The starting design was an antibody Fv directed at a bacterial PqqD family protein.

Target sequence: MLTIDTRLCLSEDVVFQSLGDGQETVLVSLKTGYLYSCNDTTRTFLEAVDGKKTLAEIGRELLAVFKVSEDRVIADLRSLADRMLAEGLVSVANGKSA

Starting design: VH: QVQLVQSGAEVKKPGSSVKVSCKASGGTFKLLTLSWVRQAPGQGLEWMGWIVPIGGKANYAQKFQGRVIITADESSNTAYMELNSLKSEDTAVYYCAKPIIILSSYSFGLNAVNVLIWGQGTMVTVSS VL: DIVLTQTPLSLPVSLGDQASISCRSSQSLVHSNGDTLLHWYLQKPGQSPKLLIYKVSNRFSGVPDRFSGSGSGTDFTLKISRVEAEDLGVYFCSQDTRTSPYTFGAGTKLELK

This is the structural model for those sequences.
């Protein structure tokens, strides 16, 4: 469903916090109470989601920071974004000007 | 390691209220989902509700809506469950519980398995 | 809400027996991320529940290898290859799929004959 041209926003019910350098990041949905944890790669994605960047642009940012093939980054990014959308952690940005 | 330590046993009369505390040590309290589950003698587990302290608003199982108040105090890392209008069928052990995340080998993505660790339980006895 | 049905409700055994406990879900417990969110807890007499198995078949840290879990979709089994005295108590299955509140099975009491 999601394309690399998709733009995403974090849900306003999502809060996340890094537990320190090289430590996990904790994310909680205030709507469901469900906890998630992730590593620095996923946290970098979470910080890049701003309603303005496409998945393709975020993918390029990840390639600049992490040593991984482009094909792997695109596949992983799309998979993560699809799962977060299904769980209500992100939404598709509507393009509406502020 | 996060530990959950609950307040002591209570004996109550019908019609009164009880407030059970659950102090969390270790970990990040404000993002920690704290849940309340009770178990009547010889019975199974019954979910009462939950709160994420930073969110400030509790969520209640429908059976307990209107009778239970769940709160959290970030300054003391303590959650509370207050059950009002007690009846003899409210006699139970009351547990607080928190999720832990079981890390997977998956290096990109979200680890989403929410399994519970439990406080020691608080016996509440309601008798006339 | 998702209903978890455990059978049997009571399982009398002798020490050294194999034990098998069933948990059936009213709905699939396969989450959108591909995980199957069915877990097992043991509550020993006078204690709070303790995690035993998570995501169907994964033993939690410190859990002996005589415990194993299996199943898929809606149908799940916990097995104990050789029951020891420390294994006696009530076994609960649970789910955390978030499409329904957390729910627990009614429990299976593992007890001596």
């Amino acid at each position: 469903m999601l394309t690399i041209d998709t733009r995403l926003c974090l849900s306003e019910d999502v809060v996340f916090q890094s537990l320190g350098d090289g430590q996990e990041t904790v994310l909680v949905s205030l709507k469901t109470g469900y906890l998630y944890s992730c590593n620095d790669t996923t946290r970098t994605f979470l910080e890049a989601v701003d309603g303005k960047k496409t998945l393709a642009e975020i993918g390029r940012e990840l390639l600049a920071v992490f040593k991984v093939s482009e094909d792997r980054v695109i596949a992983d990014l799309r998979s993560l974004a699809d799962r977060m959308l299904a769980e209500g952690l992100v939404s598709v940005a509507n393009g509406k000007s502020a | 390691q996060v530990q959950l330590v609950q307040s002591g046993a209570e004996v109550k009369k019908p019609g009164s209220s009880v407030k059970v505390s659950c102090k969390a040590s270790g970990g990040t309290f404000k993002l920690l989902t704290l849940s309340w589950v009770r178990q009547a003698p010889g019975q199974g587990l019954e979910w009462m509700g939950w709160i994420v302290p930073i969110g400030g608003k509790a969520n209640y199982a429908q059976k307990f809506q209107g009778r239970v108040i769940i709160t959290a105090d970030e300054s003391s890392n303590t959650a509370y469950m207050e059950l009002n209008s007690l009846k003899s069928e409210d006699t139970a052990v009351y547990y607080c519980a928190k999720p832990i995340i079981i890390l997977s080998s998956y290096s990109f993505g979200l680890n989403a398995v929410n399994v519970l660790i439990w406080g020691q339980g608080t016996m509440v006895t309601v008798s006339s | 809400d998702i209903v978890l049905t455990q059978t049997p409700l009571s399982l009398p055994v002798s020490l050294g027996d194999q034990a098998s406990i069933s948990c059936r879900s009213s709905q699939s417990l396969v989450h959108s991320n591909g995980d199957t969110l069915l877990h097992w807890y043991l509550q020993k007499p006078g204690q709070s529940p303790k995690l035993l198995i998570y995501k169907v078949s994964n033993r939690f840290s410190g859990v002996p290898d005589r415990f194993s879990g299996s199943g898929s979709g809606t149908d799940f089994t916990l097995k104990i290859s050789r029951v020891e005295a420390e294994d006696l108590g009530v076994y609960f299955c649970s789910q955390d799929t978030r499409t329904s509140p957390y729910t627990f099975g009614a429990g299976t009491k593992l007890e001596l004959k």

Binder residues carry HC (heavy chain) or LC (light chain), and unprefixed residues are the target's. Numbering is sequential along each chain, not by an antibody scheme. All structures and outcomes were computed, not measured.

The long CDR-H3 loop paired with the target strand at Ser37 and set HC Phe108 against helical residues including Leu62, Leu77 and Leu80. HC Leu31 lay across a neighbouring sheet surface, while the light chain met Tyr34, Tyr36 and Glu87.

## Candidate 1

In simulations, the HC G109Q variant was predicted to bind less favorably than the starting design. HC Gly109 had hydrogen-bonded through its backbone to Thr42. Glutamine adds bulk and restricts the backbone, which may have strained the loop here, but no reliable pose emerged to confirm this.

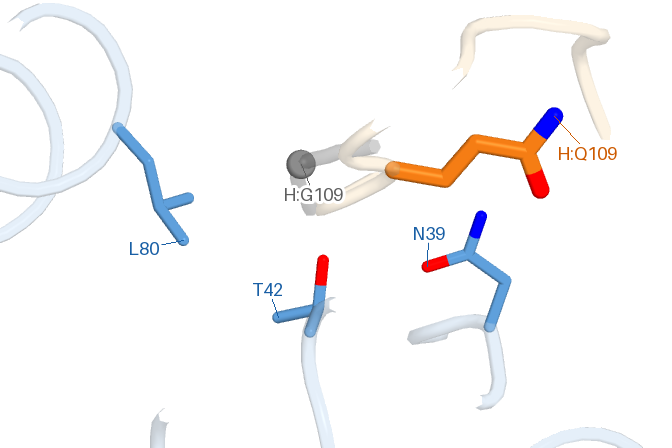
HC G109Q near Asn39, Thr42 and Leu80, with the old side chain gray, the new one orange and target residues blue. Dashes in these pictures mark polar contacts in a single prediction; the text goes by what most predictions agree on, which may be fewer bonds.

## Candidate 2

The binder with HC N111S + LC L37F was expected to bind about as avidly as the starting design. HC Ser111 kept the backbone pairing with Ser37, a bond that needs no particular side chain. LC Leu37 had only grazed Tyr34, and phenylalanine found no lasting contact.

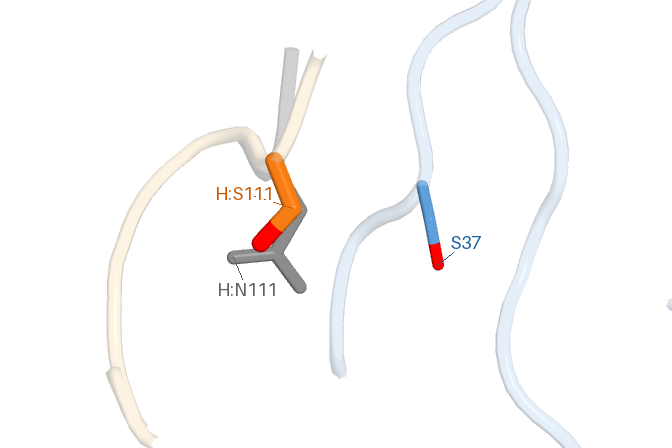
HC N111S beside Ser37.

## Candidate 3

With HC L31K + HC N114Q, the modelled complex seemed more loosely bound. HC Leu31 had covered Val15, Gln17, Val26 and Val28, a mostly nonpolar patch ill suited to a charge. HC Asn114 had hydrogen-bonded to the Leu35 backbone, which a longer amide might overshoot. The pose was uncertain, and either mutation could have been responsible.

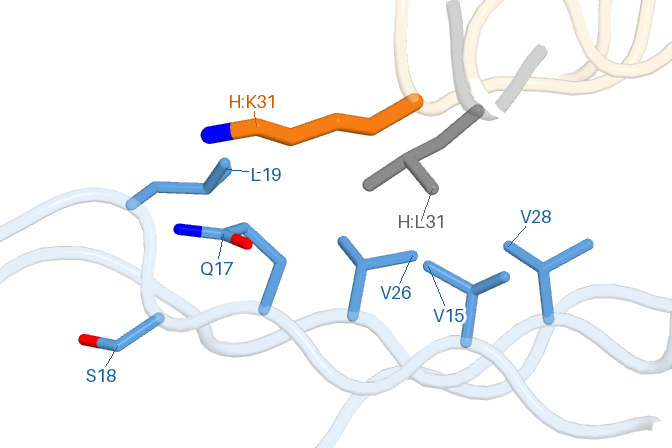
HC L31K near Val15, Gln17, Val26 and Val28.

## Candidate 4

HC G55N + HC G109T sharply decreased predicted affinity. HC Gly55 had brushed Leu30, and HC Gly109 had bonded to Thr42. Both glycines may have allowed conformations that larger residues resist, though the variant gave no dependable structure.

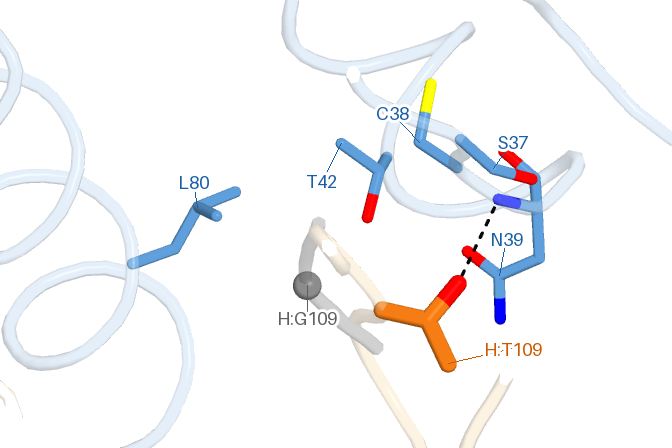
HC G109T near Asn39, Thr42 and Leu80.

## Candidate 5

Following HC K30I + HC P99D + LC S32T, the complex showed impaired binding in the model. HC Lys30 and LC Ser32 had been marginal, whereas HC Pro99 had rested on Leu35. A carboxylate against that leucine was a plausible liability, but the mutations were not separated and the pose was unresolved.

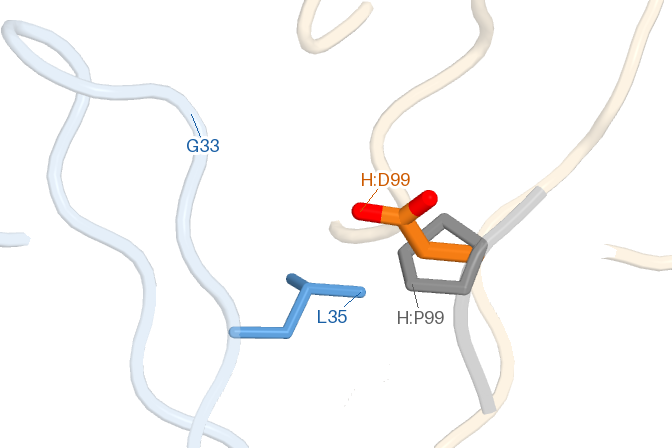
HC P99D near Gly33 and Leu35.

## Candidate 6

In simulations, the HC I101V + LC D96N variant was predicted to bind about as favorably as the starting design. The shorter HC Val101 still reached Leu35, Tyr36 and Ser37, and LC Asn96 retained a hydrogen bond to Tyr34, now involving backbone. These conservative mutations were not carried forward.

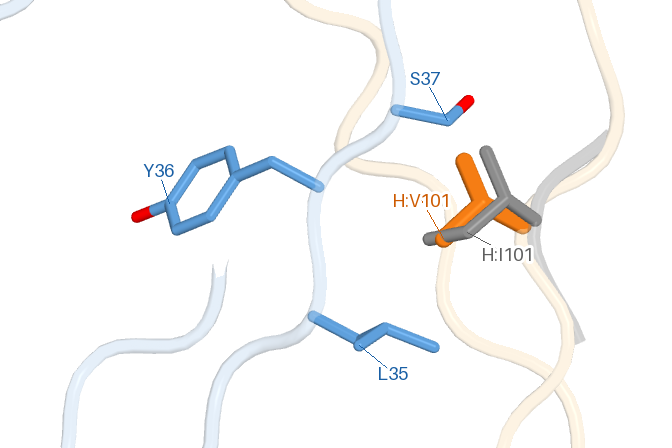
HC I101V against Leu35, Tyr36 and Ser37.

## Candidate 7

The binder with HC K30L + HC F108Y + HC G109Q was predicted to bind more avidly, and became the working design. HC Gln109 kept the Thr42 bond, added one to the Asp76 backbone and lay against Leu80. HC Tyr108 gave up the phenylalanine's helix packing for a backbone bond to Asn39, while HC Leu30 made no stable contact. Since HC G109Q alone had fared worse, its value apparently depended on its companions.

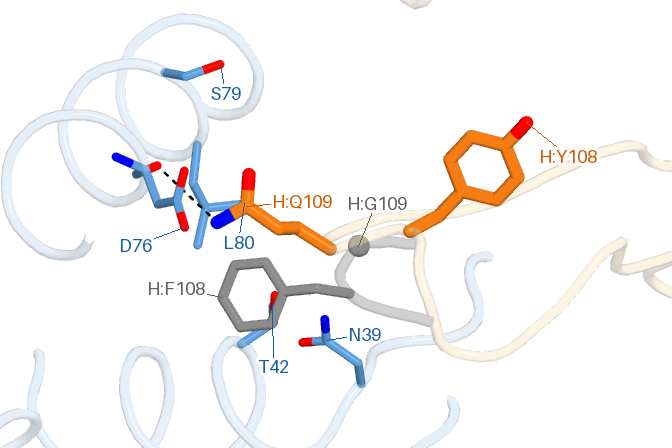
HC F108Y + HC G109Q near Asn39, Thr42, Asp76 and Leu80, with the old binder laid onto the new pose.

## Candidate 8

With HC S107P + LC T99P, the modelled complex seemed more tightly bound, and both were kept. HC Ser107 had lost its target contact, and proline now leaned on Thr41, perhaps also stiffening the loop. HC Tyr108 sat among the helices, and HC Leu103 reached Glu24. LC position 99 stayed off the target, though an indirect contribution remained possible.

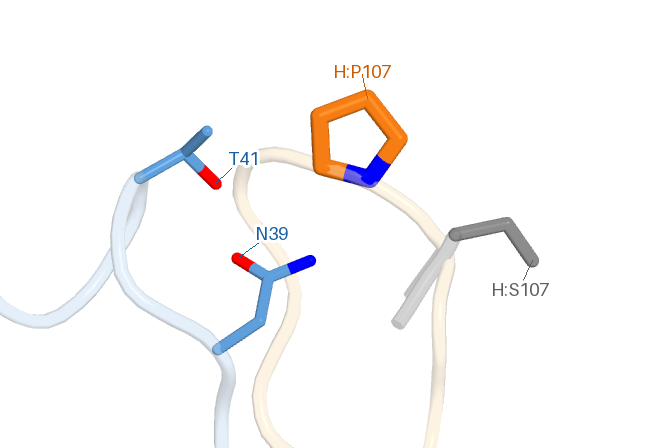
HC S107P near Asn39 and Thr41, with the old binder laid onto the new pose.

## Candidate 9

HC Y108S + HC N111G decreased predicted affinity relative to the working design. HC Tyr108 had packed against Thr41, Leu62, Asp76 and Leu77, whereas serine offered only backbone pairing with Asn39. HC Gly111 still paired with Ser37. Losing the ring was the likelier cause, although glycine may also have loosened the loop.

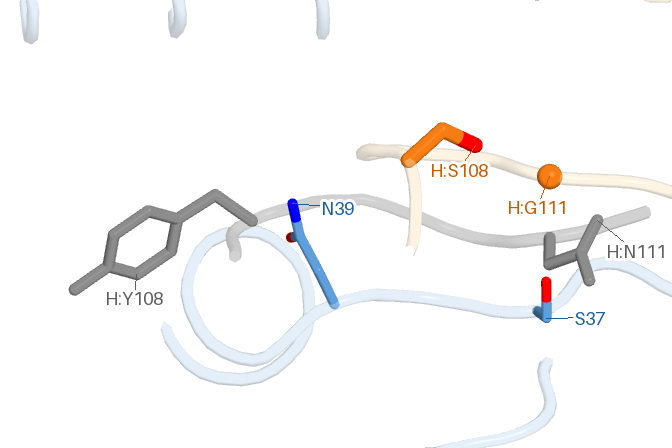
HC Y108S + HC N111G near Ser37 and Asn39, with the old binder laid onto the new pose.

## Candidate 10

Following HC Y108F, the complex showed improved predicted binding, and this reversion entered the working design. Phenylalanine kept the tyrosine's contacts and also reached Val68 and Val73. The largely hydrophobic pocket probably preferred a ring with no hydroxyl to bury.

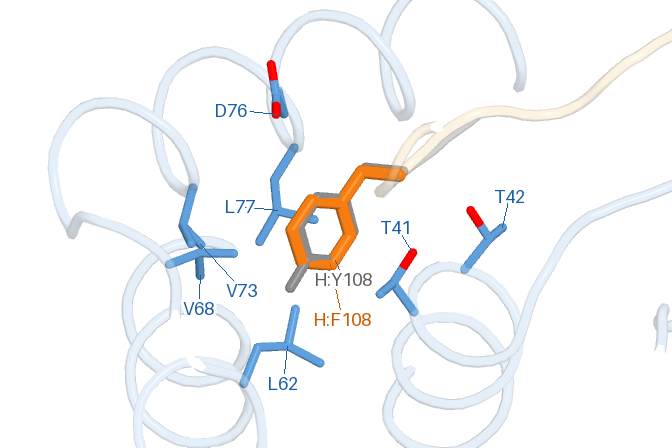
HC Y108F among Thr41, Leu62, Val68, Val73, Asp76 and Leu77.

## Candidate 11

The HC L103F + HC N111L variant was computed to bind more favorably and became the working design. Where HC Leu103 had touched only Glu24, the broader phenylalanine also covered Thr25 and Ser37. HC Leu111 preserved the backbone pairing. The added packing may explain the gain, but neither mutation was tried alone.

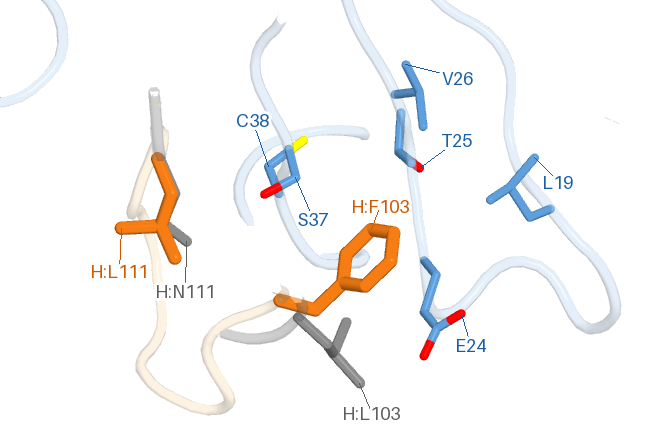
HC L103F + HC N111L near Glu24, Thr25 and Ser37.

## Candidate 12

The binder with HC Q109L + HC L110F + HC N114F was expected to bind far less avidly than the working design. HC Leu109 moved from Thr42 to Tyr36, and HC Phe110 paired with Ser37 instead of packing against Tyr36, Cys38 and Met84. HC Phe114, lacking an amide, lost Tyr34 and Leu35. The loop appeared to have slipped out of register, also shedding bonds to Asn39.

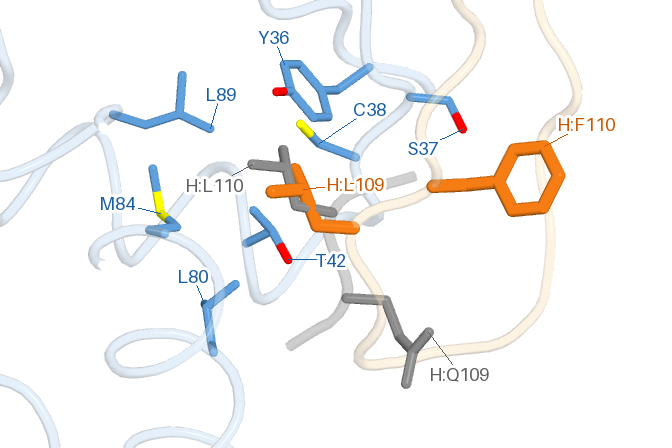
HC Q109L + HC L110F near Tyr36, Ser37, Thr42 and Met84, with the old binder laid onto the new pose.

## Candidate 13

With HC L31F + LC P99D, the modelled complex seemed about as tightly bound, and the working design stood. HC Phe31 kept Val15, Phe16 and Gln17 but lost Val26 and Val28, so the larger ring bought no extra coverage. LC Asp99, like the proline, stayed clear of the target.

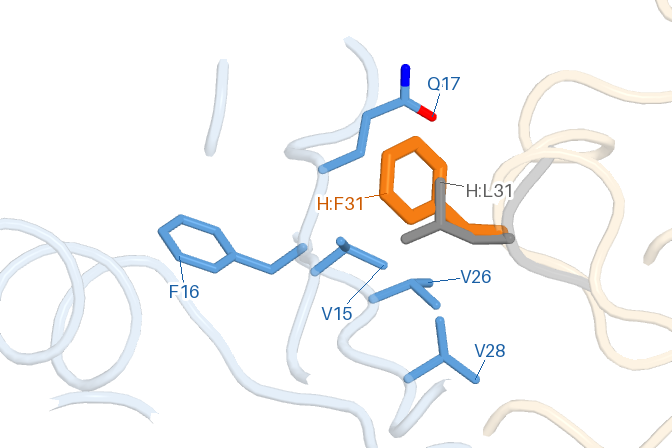
HC L31F near Val15, Phe16, Gln17, Val26 and Val28.

## Candidate 14

LC P99D alone left predicted affinity essentially unaltered and was not adopted. Neither residue engaged the target, so the site seemed permissive. This also implied that HC L31F had been roughly neutral.

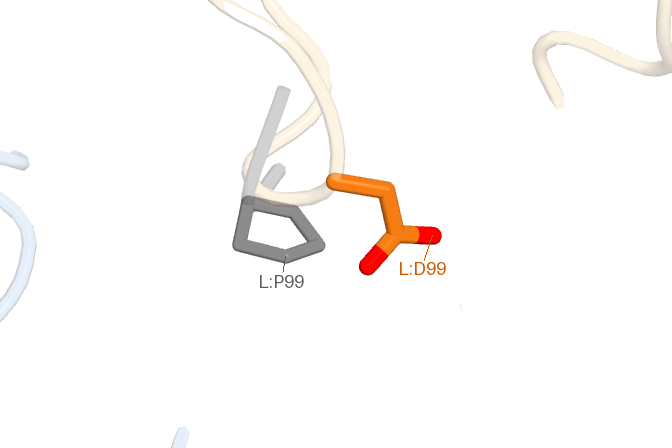
LC P99D, with no target residue close enough to be drawn.

## Candidate 15

Following HC T28I + HC L31F + HC V113P, the complex showed severely impaired predicted binding. HC Ile28 added Val26 to the threonine's Leu19 contact, while HC Phe31 lost Val26. HC Val113 had skimmed Leu35, and proline lost that touch. Because HC L31F had been tolerated, suspicion fell on the others, particularly the proline, which removes a backbone NH and could have distorted CDR-H3.

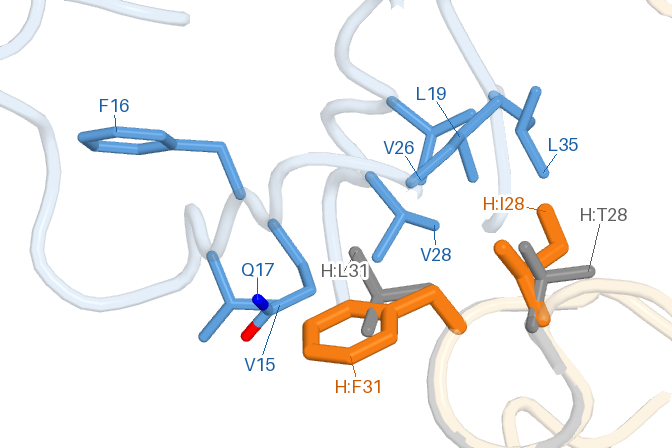
HC T28I + HC L31F near Val15, Gln17, Leu19, Val26 and Val28.

## Candidate 16

In simulations, the HC L31I + HC F103M + LC D96H variant was predicted to bind far less favorably than the working design. HC Ile31 lost Val26, and HC Met103 traded Thr25 and Ser37 for Asn39. LC His96 still met Tyr34, though its hydrogen bond now involved backbone. These modest shifts did not clearly account for so large a drop.

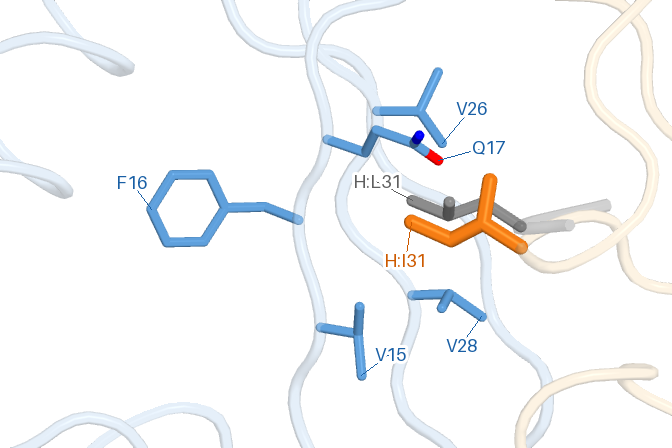
HC L31I near Val15, Phe16, Gln17, Val26 and Val28.

## Candidate 17

The binder with HC S104E + LC R98H was predicted to bind far less avidly than the working design. LC Arg98 had lain along Thr32 and Tyr34, hydrogen-bonded to Tyr36 and formed a salt bridge with Glu87. Histidine, shorter and mostly uncharged, merely brushed Tyr34. HC Glu104 also lost the serine's backbone bond to Asn39, so both mutations may have contributed.

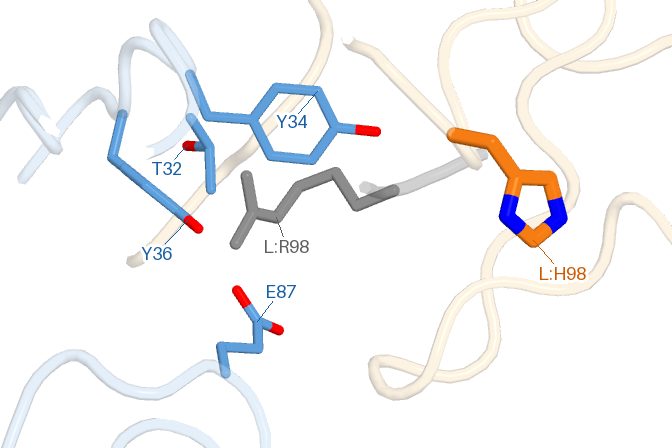
LC R98H near Thr32, Tyr34, Tyr36 and Glu87.

## The final design

Candidate 11 was the best overall, with a confidently modelled interface and far better predicted binding than the start. It carried HC K30L + HC L103F + HC S107P + HC G109Q + HC N111L + LC T99P.

Final sequence: VH: QVQLVQSGAEVKKPGSSVKVSCKASGGTFLLLTLSWVRQAPGQGLEWMGWIVPIGGKANYAQKFQGRVIITADESSNTAYMELNSLKSEDTAVYYCAKPIIIFSSYPFQLLAVNVLIWGQGTMVTVSS VL: DIVLTQTPLSLPVSLGDQASISCRSSQSLVHSNGDTLLHWYLQKPGQSPKLLIYKVSNRFSGVPDRFSGSGSGTDFTLKISRVEAEDLGVYFCSQDTRPSPYTFGAGTKLELK

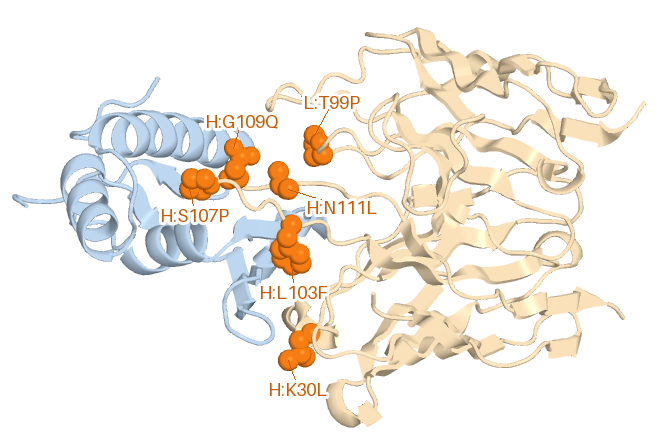
The whole final complex, with the target pale blue, the binder pale orange and side chains that differ from the start as orange spheres.

The predictions favored a CDR-H3 held by backbone bonds to Ser37, Asn39, Thr41 and Thr42, with HC Phe108 in the pocket around Leu62, Val68, Val73 and Leu77. The preference for phenylalanine over tyrosine there was the only gain isolated to one mutation. HC Phe103 and HC Pro107 added packing within successful combinations, while HC Gln109 suited only some backgrounds.

The best models also kept nonpolar side chains at HC 31, 99, 101 and 110, the small amide of HC Asn114 at the Leu35 backbone, LC Asp96 on Tyr34 and the long, positive LC Arg98 at Glu87. HC 111 and LC 99 appeared more forgiving. Mostly on the evidence of combined mutations, the predictions disfavored charges on the hydrophobic patches, a small residue at HC 108, a shorter one at LC 98, and bulk or proline that could disturb the loop's pairing with the target strand.